The target is the PTS nitrogen regulatory IIA subunit from Pseudomonadota.

Target sequence: MSTLSRHLANEDILLNLQAASKKCLFEAIGQHMEKTHRVAHESVTAALHRRELAASTALGNGVAVPHARVIGLNNIRVLYVRPIVPMMSYAADGHPVTDIVVLLVPAPATQEHLDVLAHVASLFSEPGFRTALRACLNPADVLRLFERWPH

Starting minibinder: MKDIRVPYLDFLLVAYDIDEEDDYYIVSVKLYRAGKPVIFITVYVDKDDLDIFFLELSEDVSPSDFLIIHGMAELLVDEVMEERRR

Here is the predicted structure of the unmutated complex.
């Protein structure tokens, strides 16, 4: 069980998400967090937006890692999001974003926040991981991939 | 101020100065990496919510390194602000 997969639940794997812009994406994430985890959607949306304004969270190669400290959150939450249409508005290197890993951490942040960020960066540096992830067709396959990938 | 240090992996951030402006703080930071020159980082912190609203590096780093460095800077800022309250 990896550090990242400990915080990723099946319900937080959002395939085919409708999001035309970063704003729409963050709103959808906020609505999901309120519906599923009872975290005020405004807190999530505002935190992600402020973090993204400070510096882009795009990693290149079609990957972005929006992340923020969220007041009212009790535990680290990781989401995997695949937008229906790859997002050019999030691109760092001309490759539209197809894979979005959202990291929401309680305030105040801890060293575990760094461990999750480093784990995401390591996984997505591997072309084999990106290819295998994009081939997953349902949340269970995504979760198994994160659980079983060697690191 | 005394130096505030956050080590992680082969990175070390050291805050060595803080300046106070009307609406924000400026934290002066050095980034040490094994076998590489020091990078100077300027961290701009909003006074109201203590979030980083801008982070400027003297040299570029990879997006994945920047992700980690920004996270380290958040922990560093929290510690710097706690020290100021003492």
């Amino acid at each position: 069980m990896s550090t990242l997969s400990r915080h990723l639940a099946n319900e937080d794997i959002l395939l085919n998400l409708q999001a035309a812009s970063k704003k729409c994406l963050f709103e959808a994430i906020g609505q999901h967090m309120e519906k599923t985890h009872r975290v005020a959607h405004e807190s999530v949306t505002a935190a992600l937006h402020r973090r993204e304004l400070a510096a882009s969270t795009a990693l290149g190669n079609g990957v972005a890692v929006p992340h923020a400290r969220v007041i009212g959150l009790n535990n680290i939450r990781v989401l995997y999001v695949r937008p229906i249409v790859p997002m050019m508005s999030y691109a760092a290197d001309g490759h539209p974003v197809t894979d979005i890993v959202v990291l929401l951490v309680p305030a105040p942040a801890t060293q575990e926040h760094l461990d999750v960020l480093a784990h995401v960066a390591s996984l997505f540096s591997e072309p084999g991981f990106r290819t295998a992830l994009r081939a997953c067709l349902n949340p269970a396959d995504v979760l198994r991939l994160f659980e079983r990938w060697p690191h | 101020m005394k130096d505030i240090r956050v080590p992680y992996l082969d990175f070390l951030l050291v805050a060595y100065d803080i300046d106070e402006e009307d609406d924000y703080y400026i934290v002066s930071v050095k980034l040490y990496r094994a076998g590489k020159p020091v990078i100077f980082i300027t961290v701009y912190v909003d006074k109201d919510d203590l979030d980083i609203f801008f982070l400027e590096l003297s040299e570029d780093v990879s997006p994945s390194d920047f992700l980690i460095i920004h996270g380290m800077a958040e922990l560093l800022v929290d510690e710097v602000m706690e020290e100021r309250r003492r």

All structures and outcomes here are computed predictions, not measurements.

The first swap is Tyr25Trp, at a binder strand position with no steady target contact. Introduced into the starting design, it leaves predicted affinity conserved. Tryptophan makes no steady contact either, so the starting design stays.

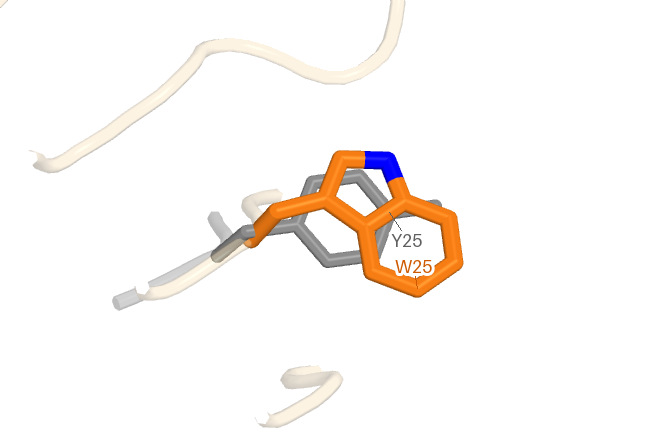
Tyr25Trp, with the old side chain gray and the new one orange; target residues, blue in these close-ups, are too distant to appear. Each close-up shows one of several predicted models, with close polar atoms joined by dashes; a bond that most other predictions lack is treated as absent in the text.

Gly71Met falls in the binder's first helix, where glycine only grazes target Leu114 and Leu117. In a word, the prediction is better, and this becomes the best design so far. Methionine packs against target His67, His113, Leu114 and Leu117, and binder Leu67 picks up target Thr57. The nonpolar side chain probably fills space that glycine leaves empty.

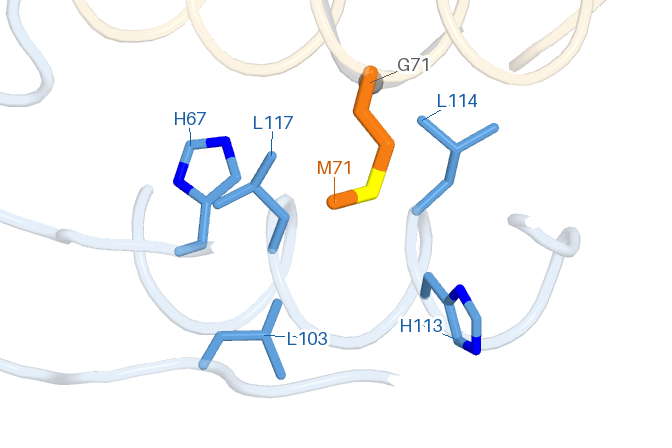
Gly71Met with target His67, Leu103, His113, Leu114 and Leu117.

Leu50Tyr changes a binder loop residue that brushes target Arg69. The variant is predicted to bind as well as the best design so far, and is not kept. Tyrosine makes the same marginal contact, and added packing of binder Asp51 against target Arg50 brings no evident benefit.

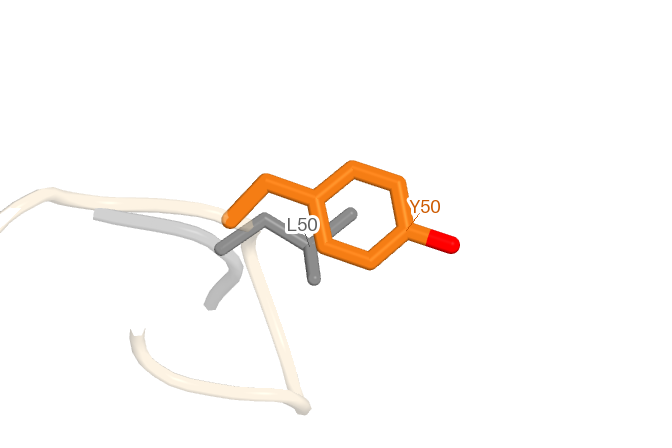
Leu50Tyr, with no target residue near enough to draw.

Tyr8Phe alters the binder's first strand. Tyrosine lies against target Gln111, Leu114, Asp115 and Ala118, hydrogen bonding to Asp115 and to the backbone of Leu114 and Asp115. The variant shows reduced predicted binding and is dropped. Phenylalanine retains the packing but loses the hydrogen bonds, which points to the hydroxyl as the useful difference.

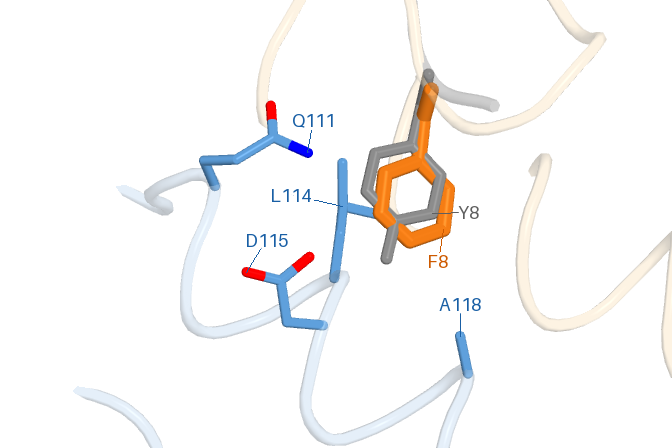
Tyr8Phe with target Gln111, Leu114, Asp115 and Ala118.

Tyr8Arg/Ile52Phe/Ile68Gln replaces that same tyrosine, a loop isoleucine that grazes target Ala54, and a helix isoleucine resting on target Ala118. Predicted affinity is severely compromised, and the variant is discarded. The complex cannot be modelled reliably, so there are no new contacts to read. Losing Tyr8 is a plausible cause, but the swaps cannot be separated.

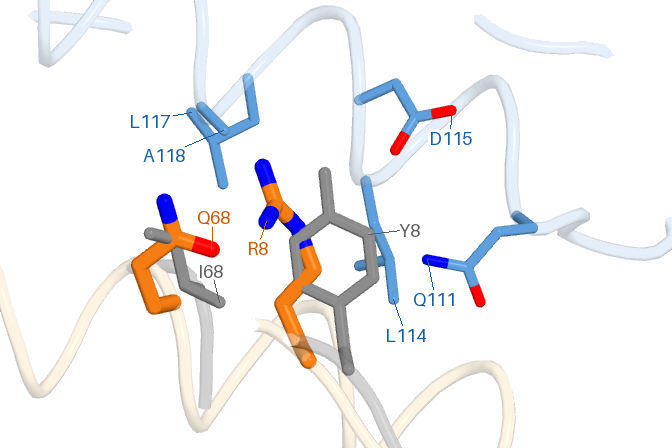
Tyr8Arg and Ile68Gln with target Gln111, Leu114, Asp115, Leu117 and Ala118.

Met71Gln replaces the binder methionine lying against target His67, His113, Leu114 and Leu117. The prediction is far worse, so methionine stays. Glutamine loses His67 and keeps the rest, while binder Glu74 gains a salt bridge to target Arg69. A polar amide is probably costly to bury beside leucines.

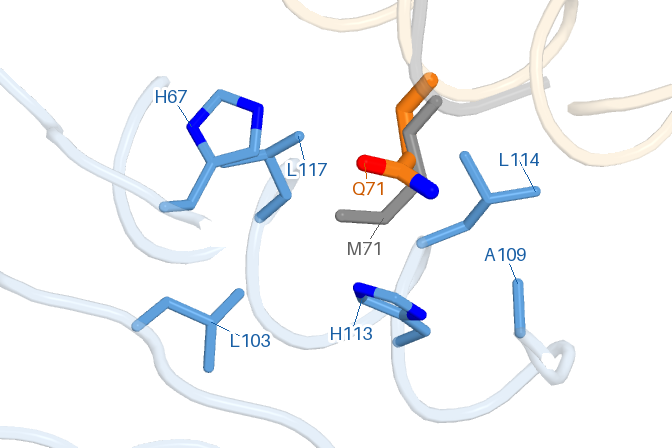
Met71Gln with target His67, Leu103, Ala109, His113, Leu114 and Leu117.

Asp78Met changes a binder helix residue that forms a salt bridge with target Arg69 and a hydrogen bond to the backbone of target Ala109. The variant is predicted to be a poorer binder and is set aside. Methionine packs on target Pro108 and Ala109, which apparently does not repay the lost polar interactions.

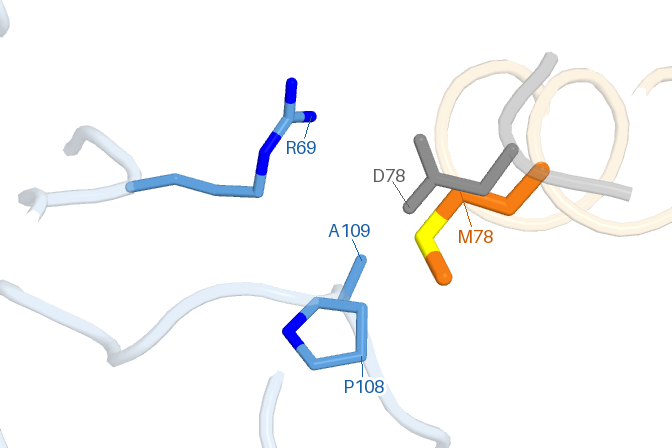
Asp78Met with target Arg69, Pro108 and Ala109.

Met71Arg returns to the binder methionine among the target's histidines and leucines. The variant shows greatly reduced predicted binding and is dropped. No dependable binding arrangement emerges, so contacts offer no explanation, though a charge is likely unwelcome in this largely nonpolar site.

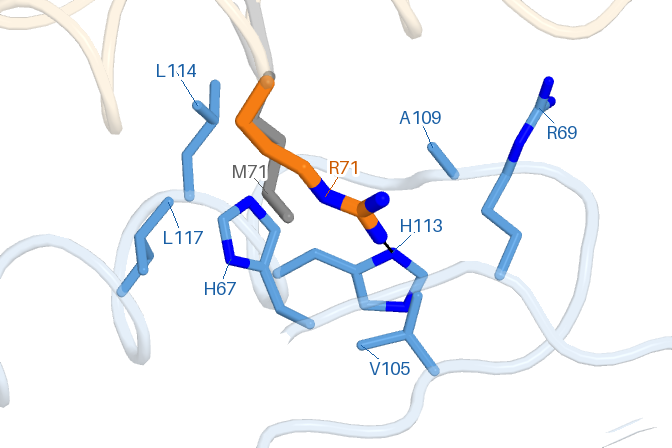
Met71Arg with target His67, Arg69, Val105, Ala109, His113, Leu114 and Leu117.

Leu67Val concerns a binder helix residue nestled against target Thr57, Leu59, Val65 and Leu117. Predicted affinity is compromised, so leucine stays. Valine keeps the other contacts but no longer reaches Val65, suggesting that this hydrophobic patch needs the longer side chain.

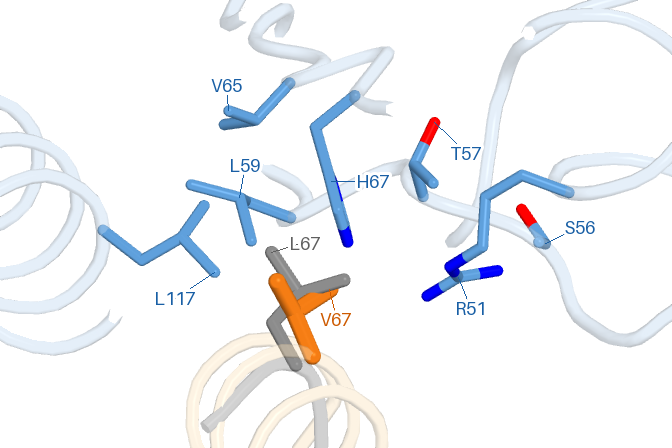
Leu67Val with target Arg51, Ser56, Thr57, Leu59, Val65, His67 and Leu117.

Met71Ile again replaces the binder's contact with target His67, His113, Leu114 and Leu117. The prediction is far worse, and methionine is retained. Isoleucine touches the same residues, so the contacts do not explain the loss. Its branch near the backbone may fit poorly where flexible methionine can adapt. Together with glutamine and arginine, it suggests that both shape and nonpolar character matter.

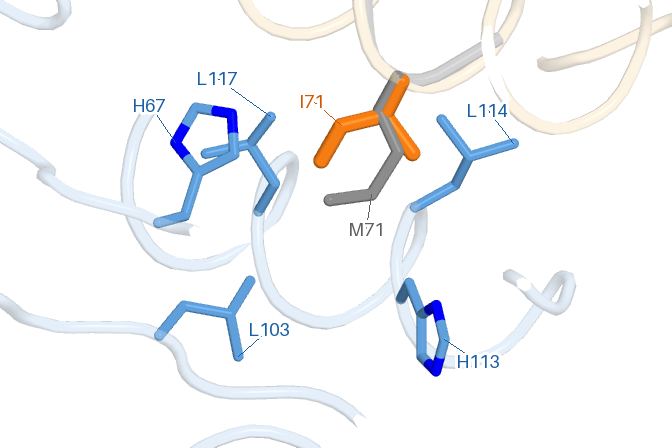
Met71Ile with target His67, Leu103, His113, Leu114 and Leu117.

His70Phe changes a binder helix residue that leans on target Arg51. The variant is predicted to be a better binder and becomes the best design so far. Phenylalanine keeps Arg51 and adds target Ala54 and Ala55. Its larger, nonpolar ring probably suits the alanine methyl groups and the arginine's hydrocarbon stem.

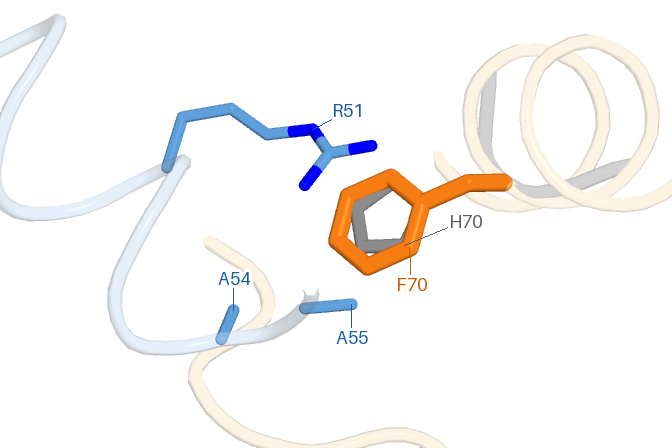
His70Phe with target Arg51, Ala54 and Ala55.

Next comes Leu9Arg/Ser64Ala/Leu75Met. In the binder, loop residue Leu9 has no steady contact, helix residue Ser64 grazes target Leu59 and Ala121, and helix residue Leu75 packs on target Ala109, Thr110 and Leu114. The variant shows improved predicted binding, and all three swaps carry forward.

Arg9 now brushes target Ala118, Ala64 remains marginal, and Met75 adds target Gln111. Elsewhere, binder Ile68 gains target Leu117, and binder Glu74 packs against target Arg69 and forms a salt bridge with it. Broader packing may help, but no single swap can take the credit.

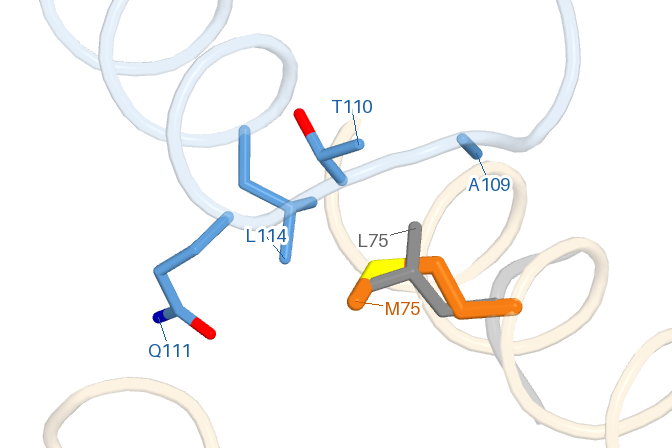
Leu75Met with target Ala109, Thr110, Gln111 and Leu114.

In Asp51Glu/Phe54Arg/Met81Ile, the binder's loop aspartate starts with salt bridges to target Arg50 and Arg69, its strand phenylalanine grazes target Ala54, and its helix methionine has no steady contact. Predicted affinity is conserved, and the swaps are not kept. Glutamate holds the Arg69 bridge but trades the Arg50 bridge for a hydrogen bond involving the backbone. Binder Arg54 remains marginal and Ile81 has no steady contact. Retaining the negative charge may be what makes this tolerable.

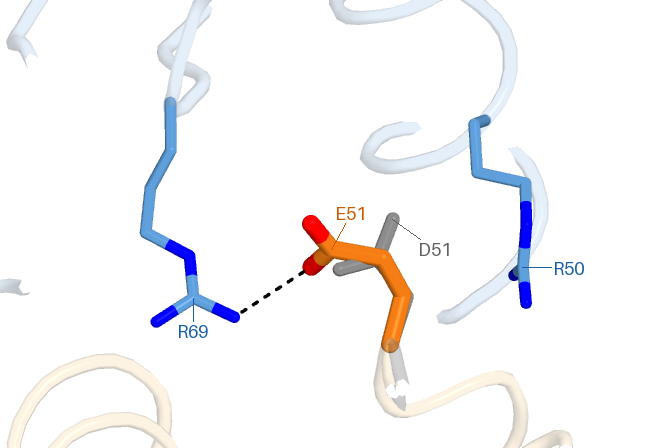
Asp51Glu with target Arg50 and Arg69.

Leu55Met changes a binder strand residue that has no lasting contact with the target. In a word, the prediction is neutral, and leucine stays. Methionine also remains out of contact, which likely explains the indifference.

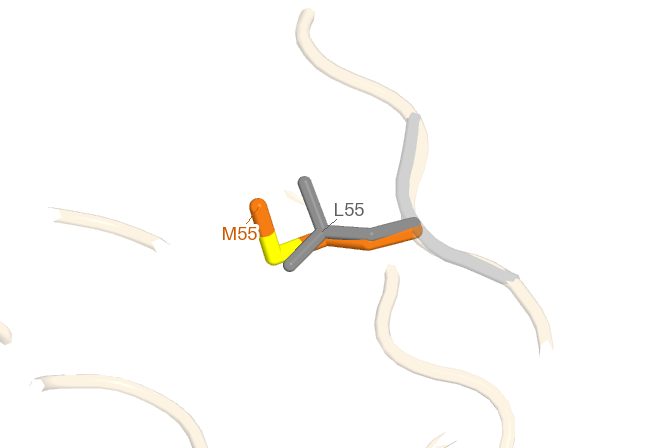
Leu55Met, with no target residue within drawing range.

Ile68Leu alters the binder helix where it meets target Leu117 and Ala118. The variant is predicted to be equivalent to the best design so far and is not adopted. Leucine keeps both contacts, and binder Leu67 gains target His67. This spot seems to accept either nonpolar shape.

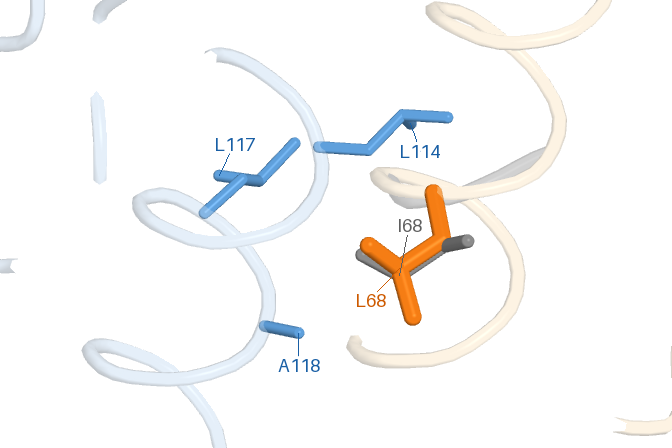
Ile68Leu with target Leu114, Leu117 and Ala118.

Phe54Arg, now alone, replaces the binder residue that skims target Ala54. The variant shows unchanged predicted binding and is not kept. Arginine's contact is just as faint, so the position seems too peripheral for even this change of chemistry to matter.

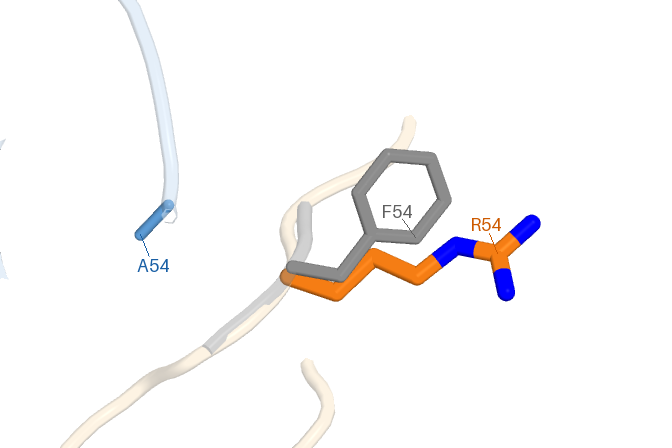
Phe54Arg with target Ala54.

The best design overall carries Leu9Arg/Ser64Ala/His70Phe/Gly71Met/Leu75Met. It is predicted to bind far better than the starting design, with a confidently modelled interface.

Final sequence: MKDIRVPYRDFLLVAYDIDEEDDYYIVSVKLYRAGKPVIFITVYVDKDDLDIFFLELSEDVSPADFLIIFMMAEMLVDEVMEERRR

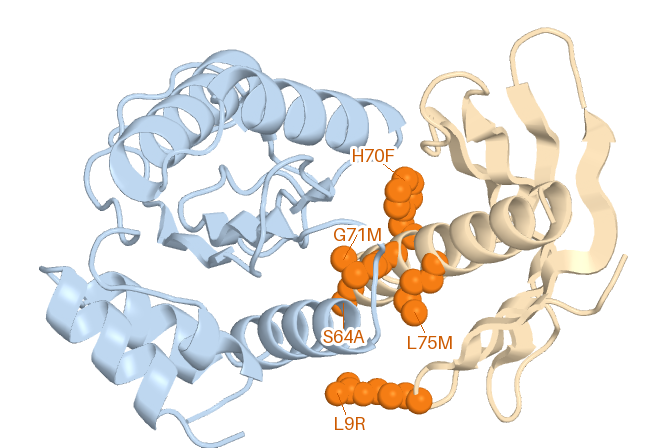
The final complex, with the target pale blue, the binder pale orange and side chains that differ from the start as orange spheres.

For this target, the predictions favor a binder helix with a closely fitted nonpolar face. That means methionine at 71 against target His113, Leu114 and Leu117, leucine at 67 reaching target Val65, and phenylalanine at 70 over target Arg51, Ala54 and Ala55. Binder position 68 takes isoleucine or leucine. Binder Pro63, Phe66, Met72 and Met75 extend the packing, though none is tested alone.

Around this face, the predictions favor specific polar partners: binder Tyr8 hydrogen bonding to target Asp115 and the Leu114 backbone, and binder Asp78 pairing with target Arg69. Acidic binder residues at 51 and 74 also engage that arginine. They argue against glycine or polar, charged or beta-branched replacements at 71, shortening Leu67, removing the Tyr8 hydroxyl, and trading the Asp78 charge for nonpolar packing. Swaps at binder positions 25, 50, 54 and 55, which have little or no target contact, offer no predicted gain.